Biochemist: The target is the chaperone NapD from Coriobacteriia: MVISSLVVNAVADKASTAAEALAAIPGVEVHGCEEGKIVVTIEAETSVESHDIAATFMDIEGVYGVGLVYFNFEDDPTVNPSRVSGDRSPAE

The starting antibody Fv is: VH: QVQLVQSGAEVKKPGASVKVSCKASGYTFTYDTINWVRQAPGQGLEWMGEIFPESGDTYYDEKFQGRVTMTRDTSISTAYMELSRLRSDDTAVYYCARKDLYQGFGLDYWGQGTTVTVSS VL: DIQMTQSPSFLSASVGDRVTITCRASQSVFSAVAWYQQKPEKAPKRLIYKAKKSDSGVPSRFSGSGSGTEFTLTISSLQPEDFATYYCQQDLDGTSTFGQGTKLEIK

Predicted structure:
Amino acid sequence: MVISSLVVNAVADKASTAAEALAAIPGVEVHGCEEGKIVVTIEAETSVESHDIAATFMDIEGVYGVGLVYFNFEDDPTVNPSRVSGDRSPAE
Amino acid sequence: QVQLVQSGAEVKKPGASVKVSCKASGYTFTYDTINWVRQAPGQGLEWMGEIFPESGDTYYDEKFQGRVTMTRDTSISTAYMELSRLRSDDTAVYYCARKDLYQGFGLDYWGQGTTVTVSS
Amino acid sequence: DIQMTQSPSFLSASVGDRVTITCRASQSVFSAVAWYQQKPEKAPKRLIYKAKKSDSGVPSRFSGSGSGTEFTLTISSLQPEDFATYYCQQDLDGTSTFGQGTKLEIK
Repeated sequence: MVISSLVVNAVADKASTAAEALAAIPGVEVHGCEEGKIVVTIEAETSVESHDIAATFMDIEGVYGVGLVYFNFEDDPTVNPSRVSGDRSPAE
Repeated sequence: QVQLVQSGAEVKKPGASVKVSCKASGYTFTYDTINWVRQAPGQGLEWMGEIFPESGDTYYDEKFQGRVTMTRDTSISTAYMELSRLRSDDTAVYYCARKDLYQGFGLDYWGQGTTVTVSS
Repeated sequence: DIQMTQSPSFLSASVGDRVTITCRASQSVFSAVAWYQQKPEKAPKRLIYKAKKSDSGVPSRFSGSGSGTEFTLTISSLQPEDFATYYCQQDLDGTSTFGQGTKLEIK
């Protein structure tokens, strides 16, 4: 499971409709909308799925900006970088 | 038809300021943003900042923060860019360009450019 | 800041050739990329926005592709009037960044 946080910017007269469209997307939660800035989270199984969901935000009418606040891929089952003991030994 | 018309060329000495105007027509000025982009001789495009004419909110590239001021007068559909403490490497063509917020991303219409020459 | 690294910086090709120009973003910009053509002594002209969408009046030989961090502008059959410098731009949020440009010379 991967949780991503984004800010979606929409023009003033489209912001309410954009927030509703975002909230309707599976895995997307809207946490606030102020002055056309819509804060959302995406919960997805993989980082690729999260990226694909976020990319759809650009097609929402009146959206002119999408900013990634944070992205956690360490829990992504498709991204499994082994912590190899040789090169990645814990710093002391 | 969307048109952005800029003020004429300027010659300035180091340490001075320059203010370039950009008059918009053919669309509702407050629906879109005005971006400023400069180009030094023989060089690439350099984004300077953006102003939202409705609110007056501005966003500047870090390189210009503290030296650039972007303003507008909505009653005459005109945006302004002022650059202070000019140096010889500020010699460039300065463009205004529109970002259509309802279509989204990128700069669809550009002004003709304003040449600013900074020389001692 | 999100950096846009454009390659090649200089390209020489013949009329009729297929030409590709690449931009790489330092982090994902999704599809928030535009492409511009600039002829000498003229303002840039937008060709492509949202990575793949053509502006009105842009010849069909120009196409854009890519998503995330890698983007390509393709000219499928180069014409004499395509001699110009080409720029990519990311326009994701807050600030915008142009690539360094690609000067295309027609043989």

All structures here come from a model, and the effects on binding are computed from them, not measured.

With each chain numbered sequentially, what does light S31Y do?

Structural biologist: Computed binding goes down sharply. The serine rests against target M58, and the variant has no reliable pose. A rigid ring may not fit there.

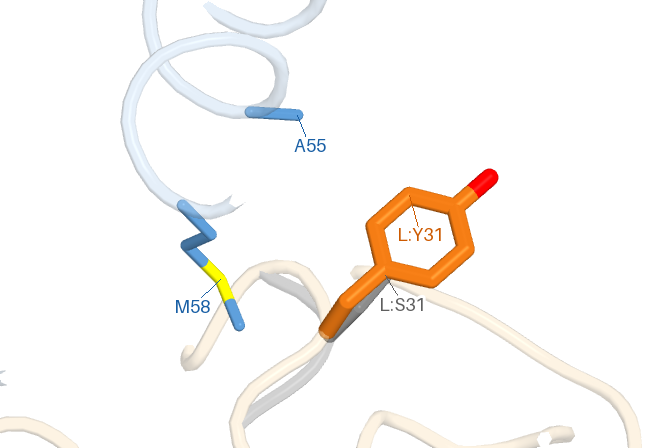
Light S31Y is overlaid on the template's pose near target A55 and M58, with the old side chain gray, the new one orange and target residues blue. Each close-up shows one of several predicted models, with close polar atoms joined by dashes; a bond that most other predictions lack is treated as absent in the text.

Biochemist: What about light S31I with light K50N?

Structural biologist: The pair ranks far worse. In the template, both positions contact target M58, the lysine by hydrogen bonding to its backbone. Asparagine may be too short for that, but the variant's placement is uncertain and either mutation could be responsible.

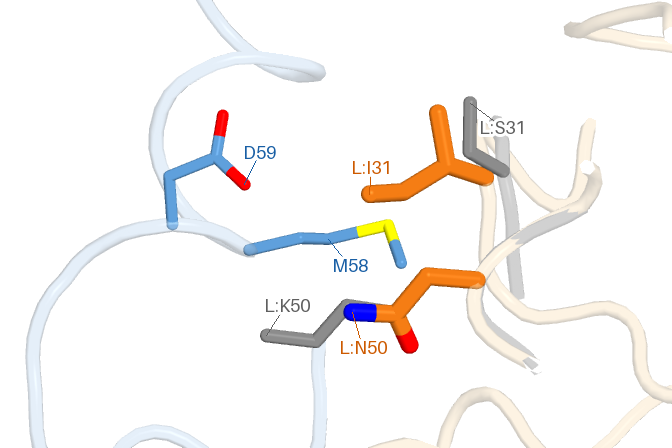
Light S31I and K50N are overlaid on the template's pose beside target M58 and D59.

Biochemist: And light D93N, in CDR-L3?

Structural biologist: Predicted affinity rises, and this becomes the template. Aspartate only lay against target V66 and G67. Asparagine hydrogen bonds to target N9, R88 and the G86 backbone, plausibly because its amide can donate as well as accept. Heavy F52 and D57 gain contacts with target R88 and P90, respectively, although heavy K99 loses its bond to the target Y64 backbone and sits near the similarly charged R88.

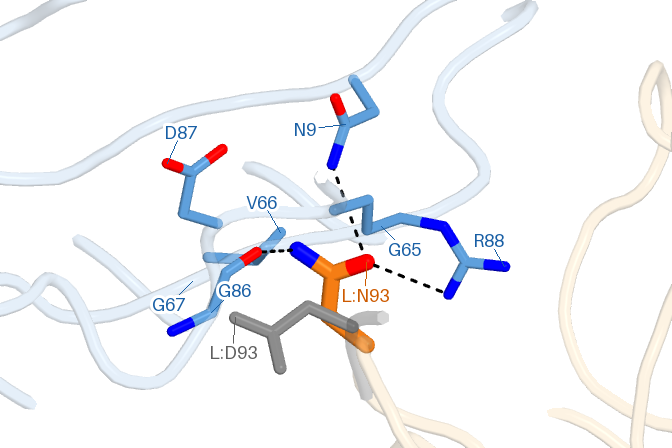
Light D93N is shown with target N9, V66, G67, G86 and R88.

Biochemist: How does light S28A fare?

Structural biologist: It is predicted to bind more weakly. Alanine lacks the hydroxyl that hydrogen bonded to target H51, and light F30 also loses contact with target M58.

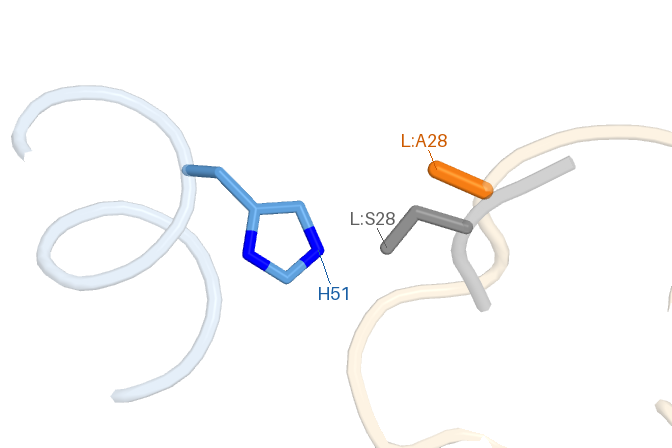
Light S28A is shown beside target H51.

Biochemist: Suppose heavy L101I is combined with light L92F?

Structural biologist: That is predicted to be very damaging. Heavy L101 normally meets target V11 and Y64, while light L92 lies against target V66 and pairs with its backbone. Changing either shape could disturb the fit, but there is no dependable structure to tell which.

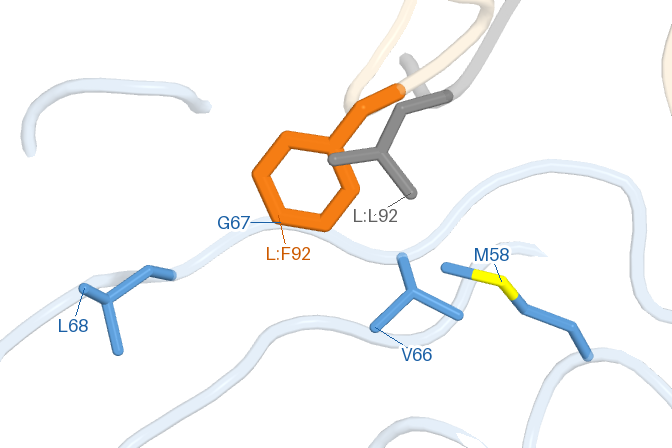
Light L92F is shown with target M58, V66, G67 and L68.

Biochemist: What happens with heavy F105L, in CDR-H3?

Structural biologist: Predicted affinity falls steeply. Leucine still reaches target M58 and Y64 but misses G65, and heavy E50 loses a salt bridge to target R88. The broad ring probably covers this patch better.

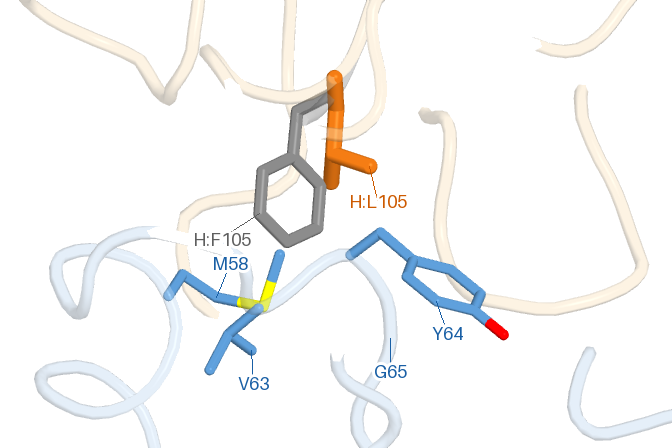
Heavy F105L is shown with target M58, V63, Y64 and G65.

Biochemist: And heavy T58I with light L92Y?

Structural biologist: This variant ranks far worse. In the template, these positions make backbone hydrogen bonds with target A91 and V66, respectively; the new contacts are uncertain. Both aromatic replacements at light 92 accompany large losses, suggesting crowding, though neither comes alone.

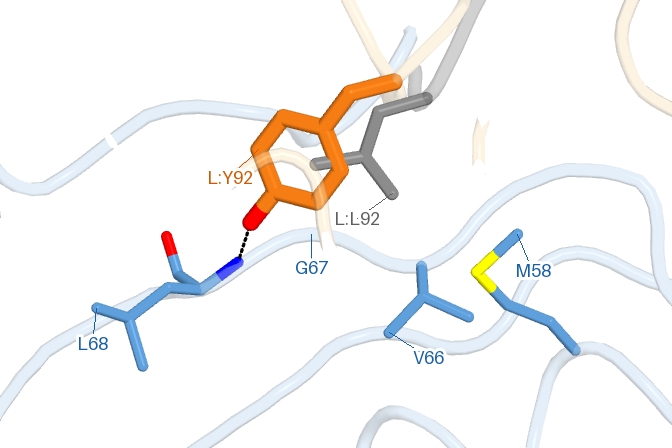
Light L92Y is shown with target M58, V66, G67 and L68.

Biochemist: What does heavy L101Y do?

Structural biologist: Computed binding goes down a long way. Leucine fits against target V11 and Y64, whereas tyrosine leaves no convincing pose. That hydrophobic spot may not accept a larger side chain with a polar tip.

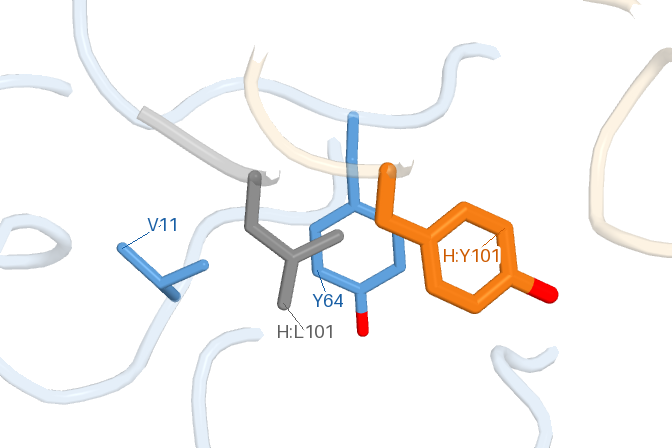
Heavy L101Y is shown with target V11 and Y64.

Biochemist: How about light F30L, in CDR-L1?

Structural biologist: It is predicted to bind more tightly and is carried forward. Both side chains contact target H51, A54, A55 and M58 on the helix, and V66 and L68 on the strand, so those contacts don't explain the gain. Leucine may let neighboring loops settle differently: heavy Y102 gains a backbone hydrogen bond with target G62, and light K50 leans on target M58, though contacts with target G86 and P90 disappear.

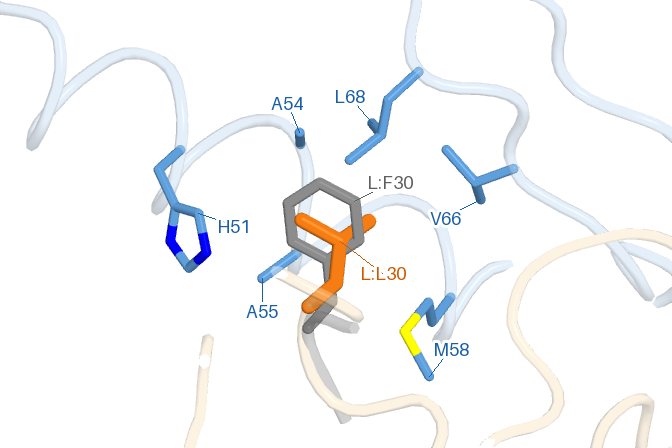
Light F30L is shown among target H51, A54, A55, M58, V66 and L68.

Biochemist: And light N93L?

Structural biologist: Predicted affinity falls. Leucine lies along target G65, V66 and G67 but cannot keep the hydrogen bond to target N9, which seems to matter more than extra hydrophobic contact.

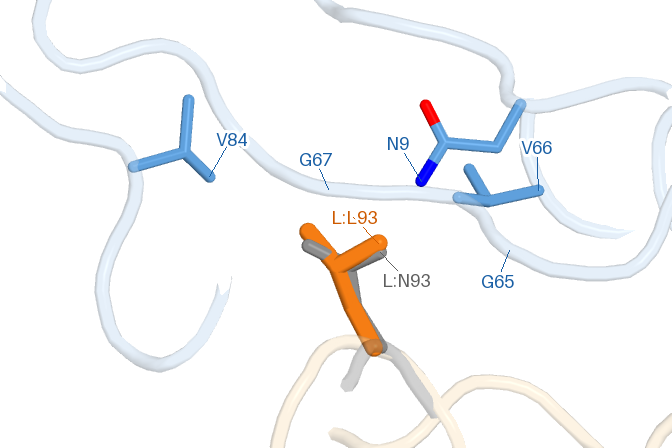
Light N93L is shown near target N9, G65, V66 and G67, with the template overlaid on the variant's pose.

Biochemist: What comes of light S31K with light G94H?

Structural biologist: The pair is predicted to be advantageous, and both join the template. Lysine keeps serine's contact with target M58, adds A55 and forms a salt bridge with D59. Histidine only grazes target N9 and K37, where glycine had no consistent contact. Heavy K99 also regains its bond to the target Y64 backbone. The salt bridge is a plausible cause, but neither mutation is isolated.

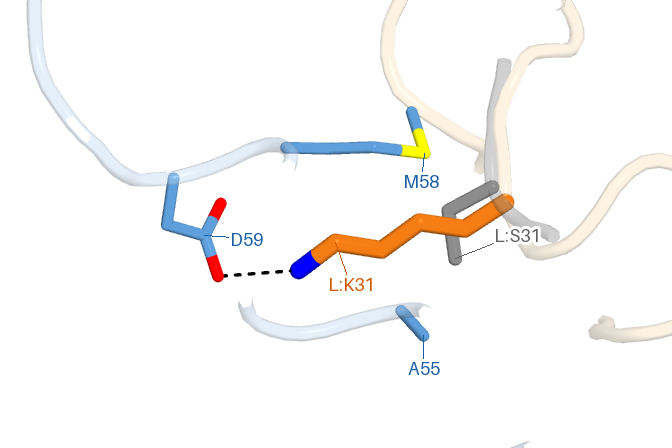
Light S31K is shown with target A55, M58 and D59.

Biochemist: What about heavy Y59K with heavy Y102L?

Structural biologist: Computed binding goes down substantially. Heavy Y102 lay against target V11, D13 and K14, hydrogen bonding to D13 and the G62 backbone. The antibody now shifts, leaving leucine skimming target A54, A55 and M58. Heavy 59, previously unengaged, gains a salt bridge to target D76, which apparently cannot compensate.

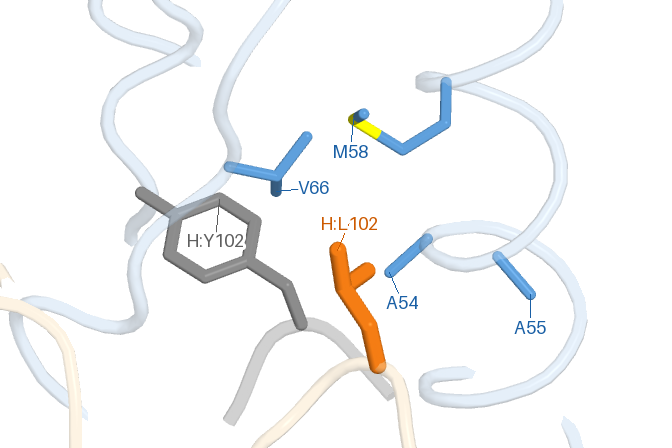
Heavy Y102L is shown near target A54, A55, M58 and V66, with the template overlaid on the variant's pose.

Biochemist: And heavy F52V, in CDR-H2?

Structural biologist: It ranks worse. Phenylalanine rests on target Y64, which valine seems too short to reach. Heavy Y102 also loses its backbone bond with target G62.

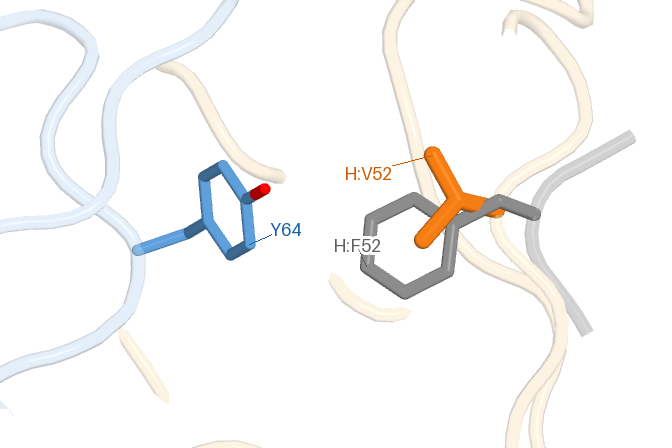
Heavy F52V is shown beside target Y64.

Biochemist: How does light H94I compare?

Structural biologist: It is predicted to be tolerated, with essentially no change, so the template keeps histidine. Isoleucine brushes target N9 and Y64 instead of N9 and K37, suggesting that neither side chain contributes much.

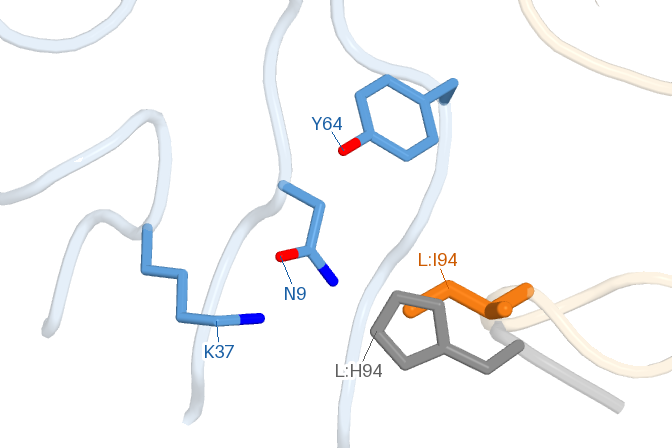
Light H94I is shown with target N9, K37 and Y64.

Biochemist: What about light L30W with light H94L?

Structural biologist: The variant is predicted to bind far more weakly. Light L30 nestles between the target's helix and strand, while light H94 is peripheral. Tryptophan overfilling that space is the likelier explanation, but the mutations come together and yield no trustworthy pose.

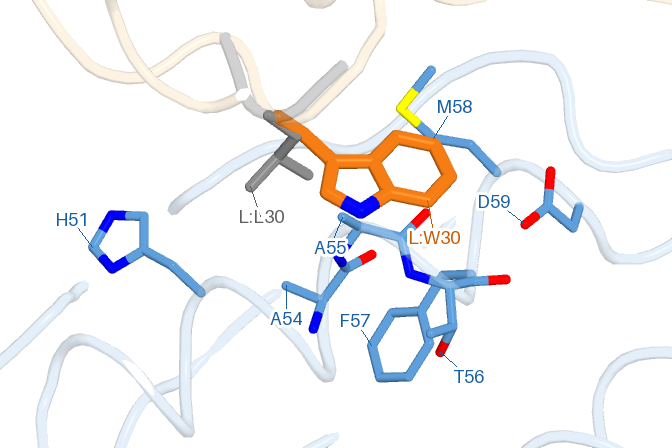
Light L30W is overlaid on the template's pose near target H51, A54, A55 and M58.

Biochemist: And heavy F52L with light K50W?

Structural biologist: Predicted affinity falls greatly. The mutations remove the ring that meets target Y64 and the amine that bonds to the target M58 backbone. Either could matter, and the variant cannot be placed with confidence.

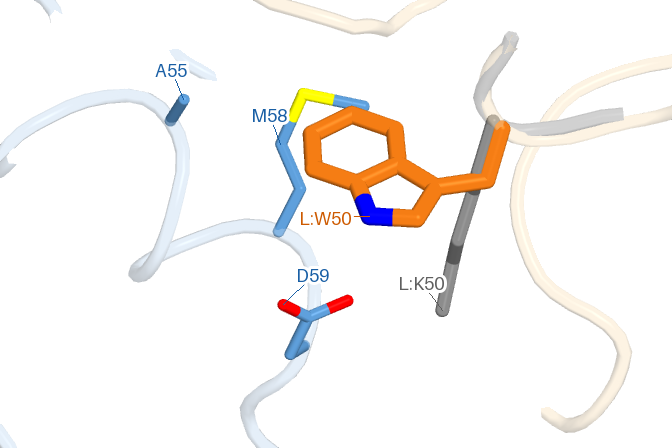
Light K50W is overlaid on the template's pose near target A55, M58 and D59.

Biochemist: What do heavy K99T and heavy Y102W do together?

Structural biologist: They are predicted to be severely damaging. The antibody adopts a different pose: threonine loses lysine's hold on target Y64, and tryptophan meets target H51 instead of the loop around D13. The original pair probably helps anchor CDR-H3, though their shares can't be separated.

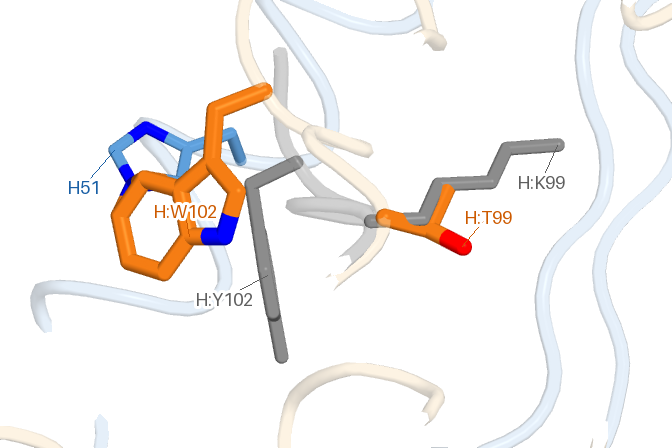
Heavy K99T and Y102W are shown with target H51, with the template overlaid on the variant's pose.

Biochemist: Which design is best overall?

Structural biologist: The one carrying light F30L, S31K, D93N and G94H. It ranks far better than the start, and its predicted interface is confident.

Its sequence is: VH: QVQLVQSGAEVKKPGASVKVSCKASGYTFTYDTINWVRQAPGQGLEWMGEIFPESGDTYYDEKFQGRVTMTRDTSISTAYMELSRLRSDDTAVYYCARKDLYQGFGLDYWGQGTTVTVSS VL: DIQMTQSPSFLSASVGDRVTITCRASQSVLKAVAWYQQKPEKAPKRLIYKAKKSDSGVPSRFSGSGSGTEFTLTISSLQPEDFATYYCQQDLNHTSTFGQGTKLEIK

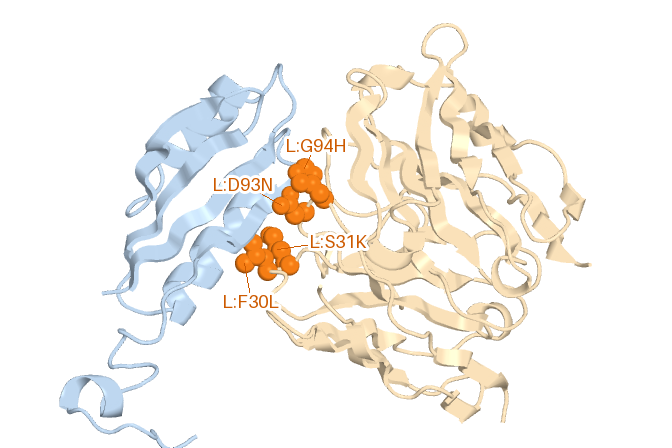
The whole final complex shows the target in pale blue and the antibody in pale orange, with side chains that differ from the start as orange spheres.

Biochemist: So what does this target want from a binder?

Structural biologist: The predictions favor well-fitted hydrophobic side chains around target M58, Y64 and V66, with polar partners alongside.

On the light chain, that means leucine at 30 between helix and strand, a hydrogen-bonding amide at 93 for target N9, and serine over alanine at 28 near target H51. Paired mutations give less direct support for lysine at 31 facing target D59, lysine at 50 for the target M58 backbone, and leucine at 92 against target V66. Light 94 appears more permissive.

On the heavy chain, the predictions favor keeping phenylalanines at 52 and 105 and leucine at 101 around target Y64, probably along with the hydrogen bonds of heavy K99 and Y102.

They argue against shrinking those two phenylalanines, trading hydrogen bonds for hydrophobic bulk, and introducing large rings at light 31 or heavy 101. Large rings at light 50 or 92, and tryptophan at light 30, also look unfavorable, though that evidence comes only from paired mutations.